# Redesigning a helical minibinder against a Microbulbifer response regulator

A phenylalanine sat on one of the target's helices, near leucines, arginines and a proline-bearing loop. That target was a DNA-binding response regulator from Microbulbifer, possibly just one domain of it.

Target sequence: MKPVSGYRILLLEDDQQLAELTLRFLSTRRCEVIHAASGKDFLKALHHRDYDLIIADVVLPDASGLQLLEQCRHQINCPLIFLSALSSVSDQVTGLDLGACDYLVKPVDPELLWAKITANIRNAKRPTLVSDICFGPLQIDLTTRAASIYGDVIELTANEFDLLLIFAEQPTQLLSREYLFRRVIGREFDGLDRVVDMRVSRLRKKLDSFNDGVAIRSIRGRGYALHTTAGNG

Starting binder, 82 residues: DESDLDEIVEILEARFADLVAKAESSSDDDSEEIILELEFYIAQLRNYIRTLERRPHRGPASPDIIRRLRELLRRLRRRRRR

The two are predicted to dock like this:
């Protein structure tokens, strides 16, 4: 019997131990998980059922997940997330250009994986633009360039909005100063420029003015990450 | 490239400490879910380490980085149940 309140997820992963733990994790979130260990099993699963979301590894022993997506993209009627140990910019760009909704690099925080699953399923069900970004109580409307926490608008400069958007595109992941500098300024980081640190400080101060919501955590000497401040156990 | 891997190791060590602390401070019911999340994280790390050891495009990672990741994996697996 199909779970009343859960999602149906197709998991393409050849590592049996990882697949089993992924299935068990998603089951705690009331998901029904169909596991395909190969490209052939994946194609069979696509023909048998509809899915709310697909999680696929890029590297498989008998195929590339990127090549597989290219072959069958017209048969896929739901969002797809790549979850891969390969982190190159080229692989990530290729996956997204082929129509994947997200590309996550292992090891991914289980809370982030779940947030991405729910966000992508929700966005696929919207009749309007897929331009909204949500992370916990944070909501970003790309059309109006407005951000809010629990529905309360955050007053941001254009630079602060762009920086928040960069964080919200990859929540909980550590973003290096080099990466942020390149995304914000558009040129190579020279190691001495403090503009990123100043902009993060201003943005963090504005986020911290809310009693609860999201915060930017600094990892000493390494960079920054966006997290929820929810401590509800 | 190797500096990127050192940064990844430091991030993973910090995340491991956070997950262990969360598991140790939780109630029994929450502890089972957190332990499962930790086991899922460990499985991903193991898969990641194997990929680094056999990188098809760049050759194997530095022996120092692989050793640090394997030590992290061993520490994660030694975690005791309450």

Nothing was measured in a lab; structures and outcomes alike came from computational prediction. Every replacement was made in the binder and compared with the running best, initially the starting design.

## Alanine 43 to lysine

Ala43, on the binder's second helix, rested against target Leu18. Of the two designs, the running best was by far the better predicted binder. The variant could not be placed reliably, perhaps because a long, charged side chain did not fit beside that leucine.

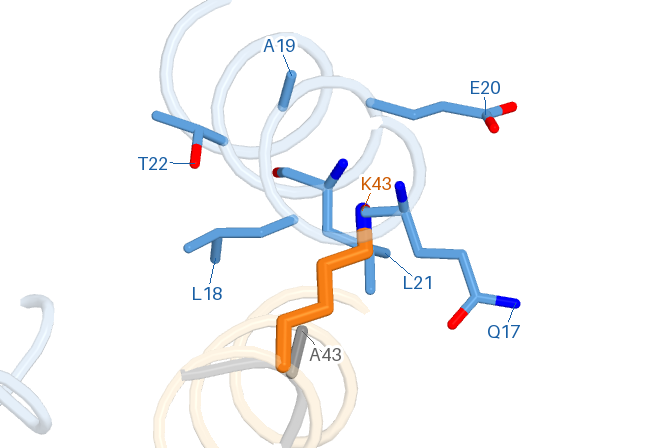
Alanine 43 to lysine, overlaid on the earlier pose near target Leu18 and Leu21, with the old side chain gray, the new one orange and target residues blue. In every panel, a dashed line is a polar contact in that particular model; some don't hold up in repeat predictions, and the text doesn't count them.

## Isoleucine 11 to valine, glutamine 44 to leucine

Ile11, on the first helix, had no consistent target contact. Gln44, on the second, touched target Leu18 and Pro107 and hydrogen-bonded to the Val108 backbone. The pair was likely a major setback. No dependable pose emerged. Leucine's inability to form that hydrogen bond was a plausible cause, though neither replacement was tested alone.

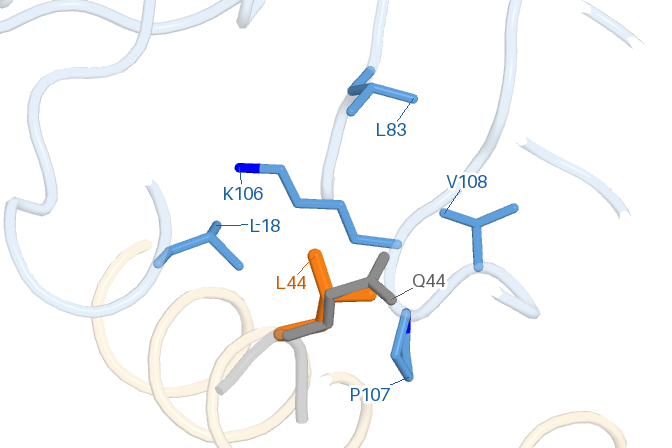
Glutamine 44 to leucine, near target Leu18, Pro107 and Val108.

## Lysine 22 to methionine, tyrosine 41 to phenylalanine

Lys22, on the first helix, grazed target Glu111, while Tyr41, on the second, lay against Pro107. With both replacements in place, predicted binding stayed about level. Met22 made no lasting contact, and Phe41 still met the proline, suggesting that the hydroxyl was dispensable.

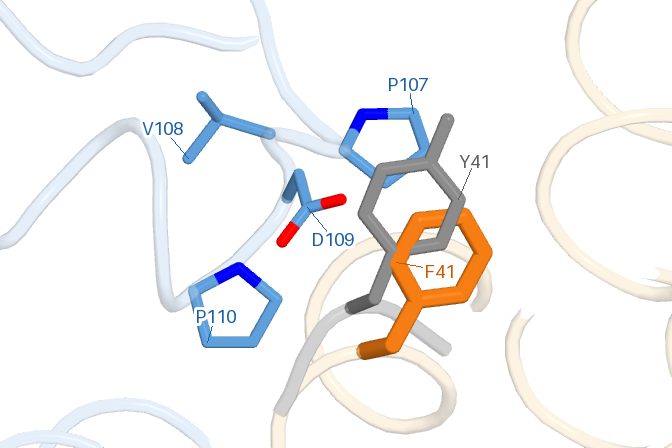
Tyrosine 41 to phenylalanine, beside target Pro107 through Pro110.

## Glutamate 37 to arginine, glutamine 44 to methionine

Glu37, on the second helix, touched target Phe25 and Pro110 and paired with Arg29, but sat near the like-charged Glu111. Gln44 held its bond to the target backbone. The model estimated that these replacements diminished binding. Arg37 paired with target Asp109 and left Phe25 and Arg29. Met44 reached target Leu83 but lacked the hydrogen bond. Either loss could have been responsible.

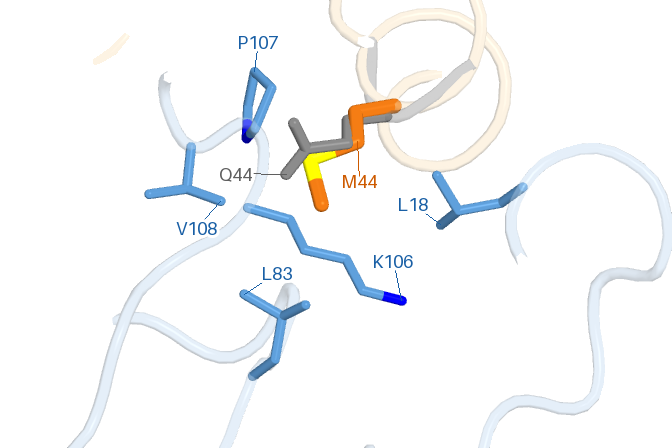
Glutamine 44 to methionine, among target Leu18, Leu83 and Val108.

## Leucine 12 to isoleucine

Leu12, on the first helix, leaned on target Pro107. According to the structural model, isoleucine increased binding, and this variant became the running best. Ile12 kept the proline contact, while binder Tyr41 gained target Val108 and Asp109, although salt bridges to Asp109 and Arg24 disappeared. The different branching may have settled the helices more snugly against the loop.

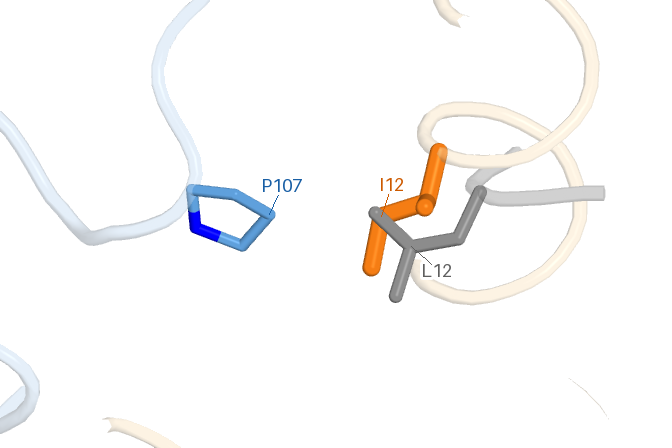
Leucine 12 to isoleucine, next to target Pro107.

## Tyrosine 41 to glycine, arginine 58 to phenylalanine

Tyr41 now covered target Pro107, Val108 and Asp109, and Arg58, in a binder loop, hydrogen-bonded to Ser88. Modeling suggested that the binder lost much of its affinity with these replacements. Neither new residue held onto the target, and binder Glu37 and Phe40 slipped off Phe25. Glycine removed a ring and tends to destabilize helices, making it the likelier, though unproven, culprit.

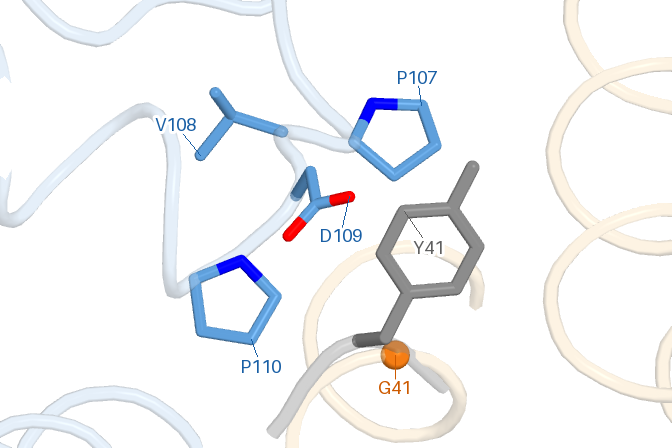
Tyrosine 41 to glycine, beside target Pro107 through Pro110.

## Glutamate 33 to aspartate

Glu33, on the second helix, touched target Thr28. Neither the variant nor the running best was clearly the better predicted binder. The shorter aspartate lost that contact, which apparently contributed little.

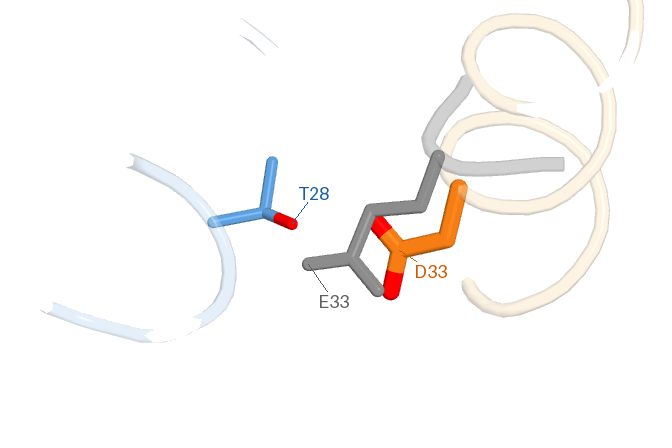
Glutamate 33 to aspartate, near target Thr28.

## Phenylalanine 40 to threonine

Phe40, on the second helix, nestled among target Leu18, Leu21, Thr22, Phe25, Pro110 and Leu113. Replacing it was likely a severe setback. Threonine reached only Leu21 and Pro110, presumably leaving much of this hydrophobic pocket empty.

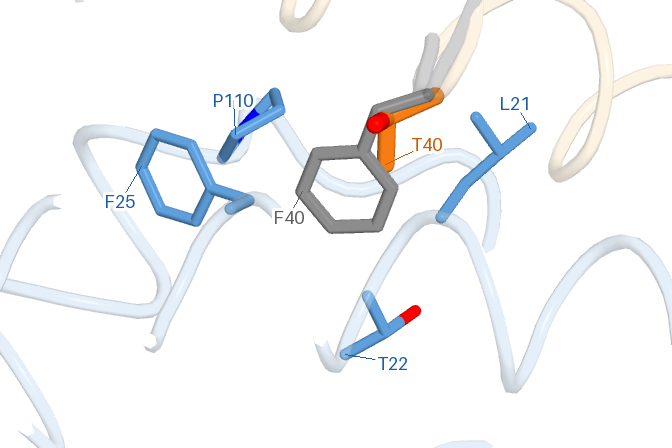
Phenylalanine 40 to threonine, with the old binder overlaid on the new pose near target Leu21, Phe25 and Pro110.

## Leucine 36 to aspartate

Leu36, a turn earlier, lay against target Arg24 and Phe25. With aspartate in place, predicted binding fell. Both Asp36 and binder Glu39 formed salt bridges with Arg24, but the Phe25 contact vanished. Exposed charge pairs seemed a poor trade for nonpolar packing.

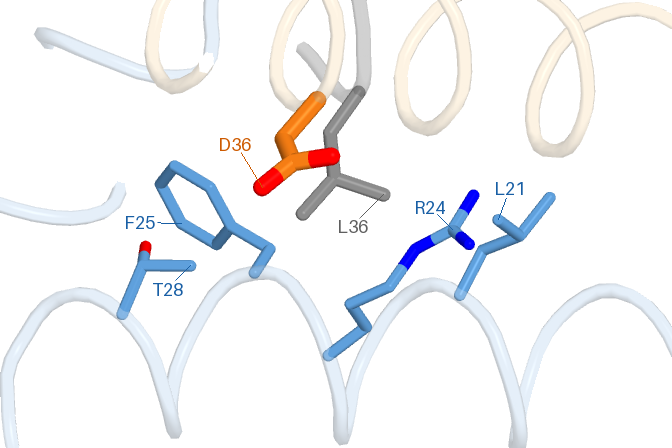
Leucine 36 to aspartate, by target Arg24 and Phe25.

## Leucine 19 to phenylalanine, arginine 58 to lysine

Leu19, on the first helix, touched target Pro110, and Arg58 bonded to Ser88. The model estimated that this pair left binding essentially unchanged. Phe19 only brushed the proline and Lys58 lost the serine, so neither original contact appeared essential.

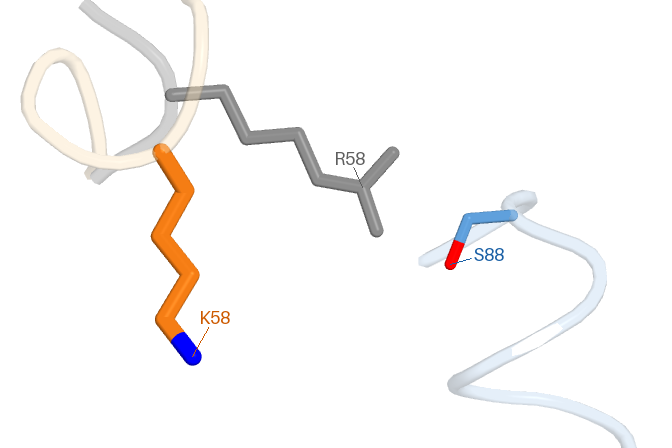
Arginine 58 to lysine, near target Ser88.

## Lysine 22 to arginine, alanine 43 to glycine

Lys22 skimmed target Glu111, and Ala43 sat against Leu18. According to the structural model, these replacements left binding largely unaffected. Arg22 formed salt bridges with target Asp109 and Glu111, while Gly43 made only light contact with Leu18 and Leu21. A gain may have offset a loss, or both may have mattered little.

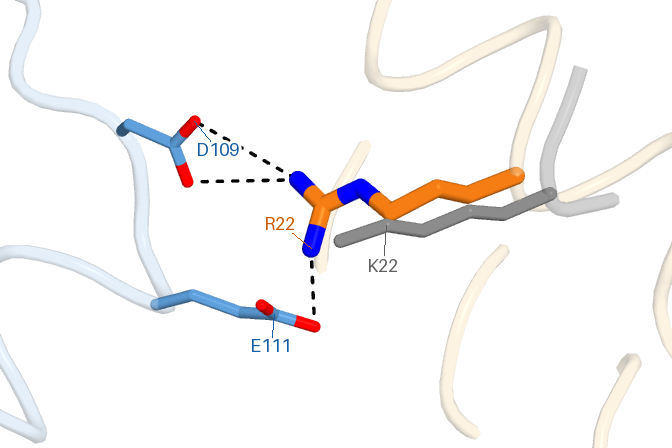
Lysine 22 to arginine, near target Asp109 and Glu111.

## Glutamate 37 to glutamine, tyrosine 48 to arginine

Glu37 still lay between target Arg29 and Glu111, and Tyr48, farther along the second helix, touched Ala85. Modeling suggested that the binder gained affinity, and this variant became the running best.

Gln37 kept target Phe25 and Pro110, shedding both the salt bridge and the nearby like charge. Arg48 hydrogen-bonded to target Ser87 and to the backbones of Ala85 and Lys106. On the first helix, binder Asp4 gained target Arg202, and Glu7 gained Met198 and Arg199. Relieved repulsion and new hydrogen bonds were both plausible reasons, but the credit could not be divided.

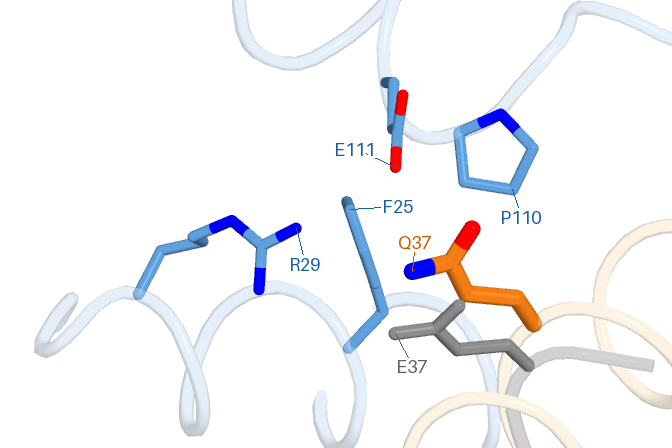
Glutamate 37 to glutamine, with the old binder overlaid on the new pose near target Phe25, Arg29 and Glu111.

## Alanine 43 to serine

Ala43 still faced target Leu18. Of the two designs, the running best was the better predicted binder. Serine kept that contact, but binder Asp4 and Glu7 lost theirs. Taken with the lysine and glycine variants, this suggested a tight, greasy spot that disfavored polar side chains.

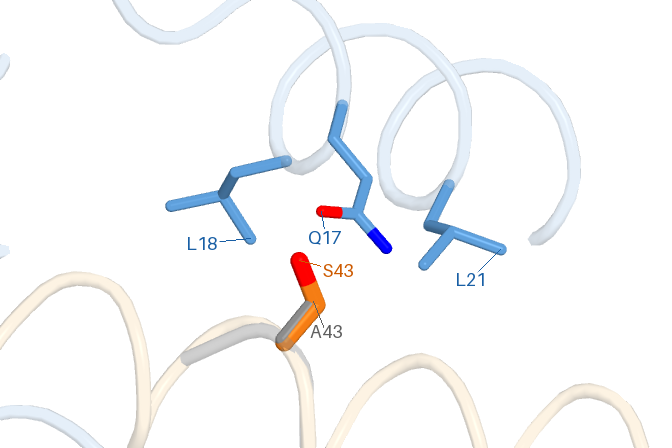
Alanine 43 to serine, by target Gln17, Leu18 and Leu21.

## Arginine 15 to threonine

Arg15, on the first helix, paired with target Asp109 but also lay against the like-charged Arg187. The replacement was likely a wash. Thr15 touched Asp109 without a salt bridge, so lost attraction and lost repulsion may have canceled. The Asp4 and Glu7 contacts disappeared here too, suggesting that they counted for little.

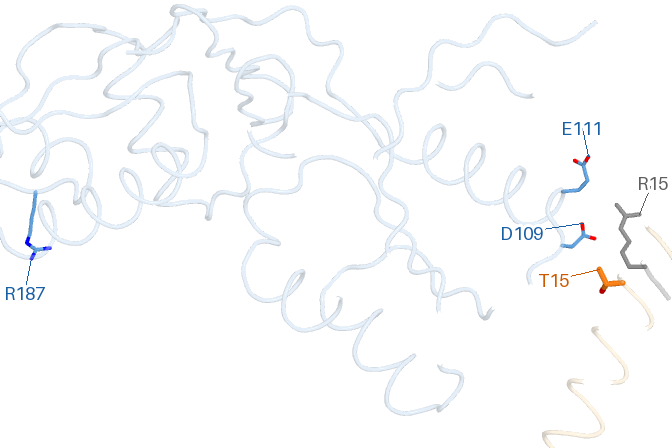
Arginine 15 to threonine, near target Asp109 and Arg187.

## Leucine 52 to asparagine

Leu52, on the second helix, made glancing contact with target Ala85 and Leu86. With asparagine in place, predicted binding fell. Asn52 hydrogen-bonded to the Ala85 backbone, binder Arg80 came near the like-charged target Arg24, and Asp4 and Glu7 again let go. These contacts offered no clear explanation, though asparagine may have weakened the helix.

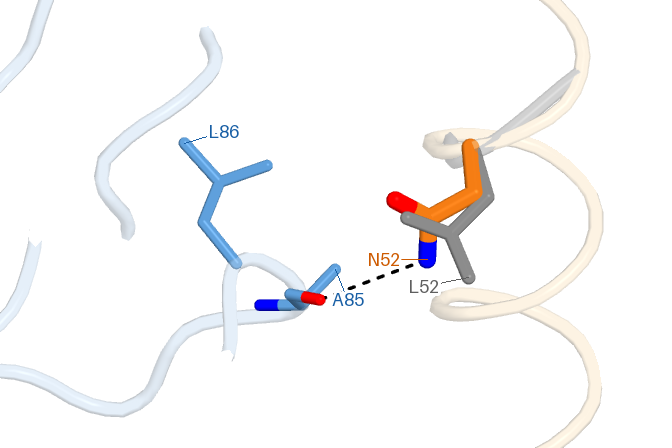
Leucine 52 to asparagine, beside target Ala85 and Leu86.

## The best design overall

The best design carried leucine 12 to isoleucine, glutamate 37 to glutamine and tyrosine 48 to arginine. It was predicted to bind far better than the start, with a confidently modeled interface.

Final binder: DESDLDEIVEIIEARFADLVAKAESSSDDDSEEIILQLEFYIAQLRNRIRTLERRPHRGPASPDIIRRLRELLRRLRRRRRR

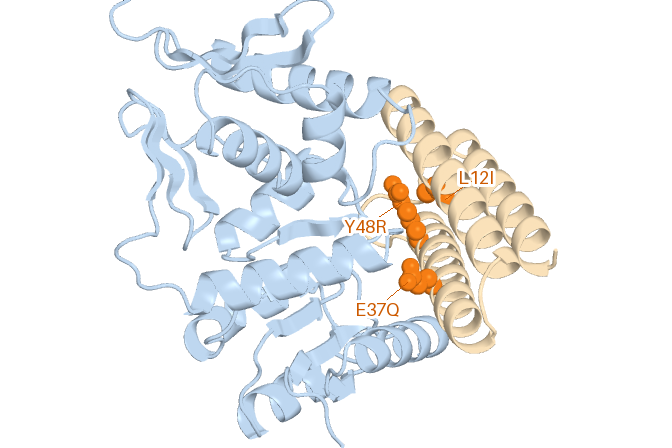
The final complex, with the target pale blue, the binder pale orange and the side chains that differ from the start as orange spheres.

## What this target wanted from a binder

The predictions favored a nonpolar center on the binder's second helix: a large aromatic at 40 for the pocket around target Leu18 and Phe25, leucine at 36, and a small, nonpolar residue at 43. Against the target's Pro107 loop, they favored isoleucine at binder position 12 and, on evidence from paired replacements, a ring at 41 and a hydrogen-bonding glutamine at 44. Neutral Gln37 and the backbone-binding Arg48 were favored together.

Binder positions 15, 22 and 33 appeared tolerant, and extra salt bridges did not reliably help. The predictions argued against shrinking Phe40, placing polar side chains at 43, or trading the leucines at 36 and 52 for short polar residues.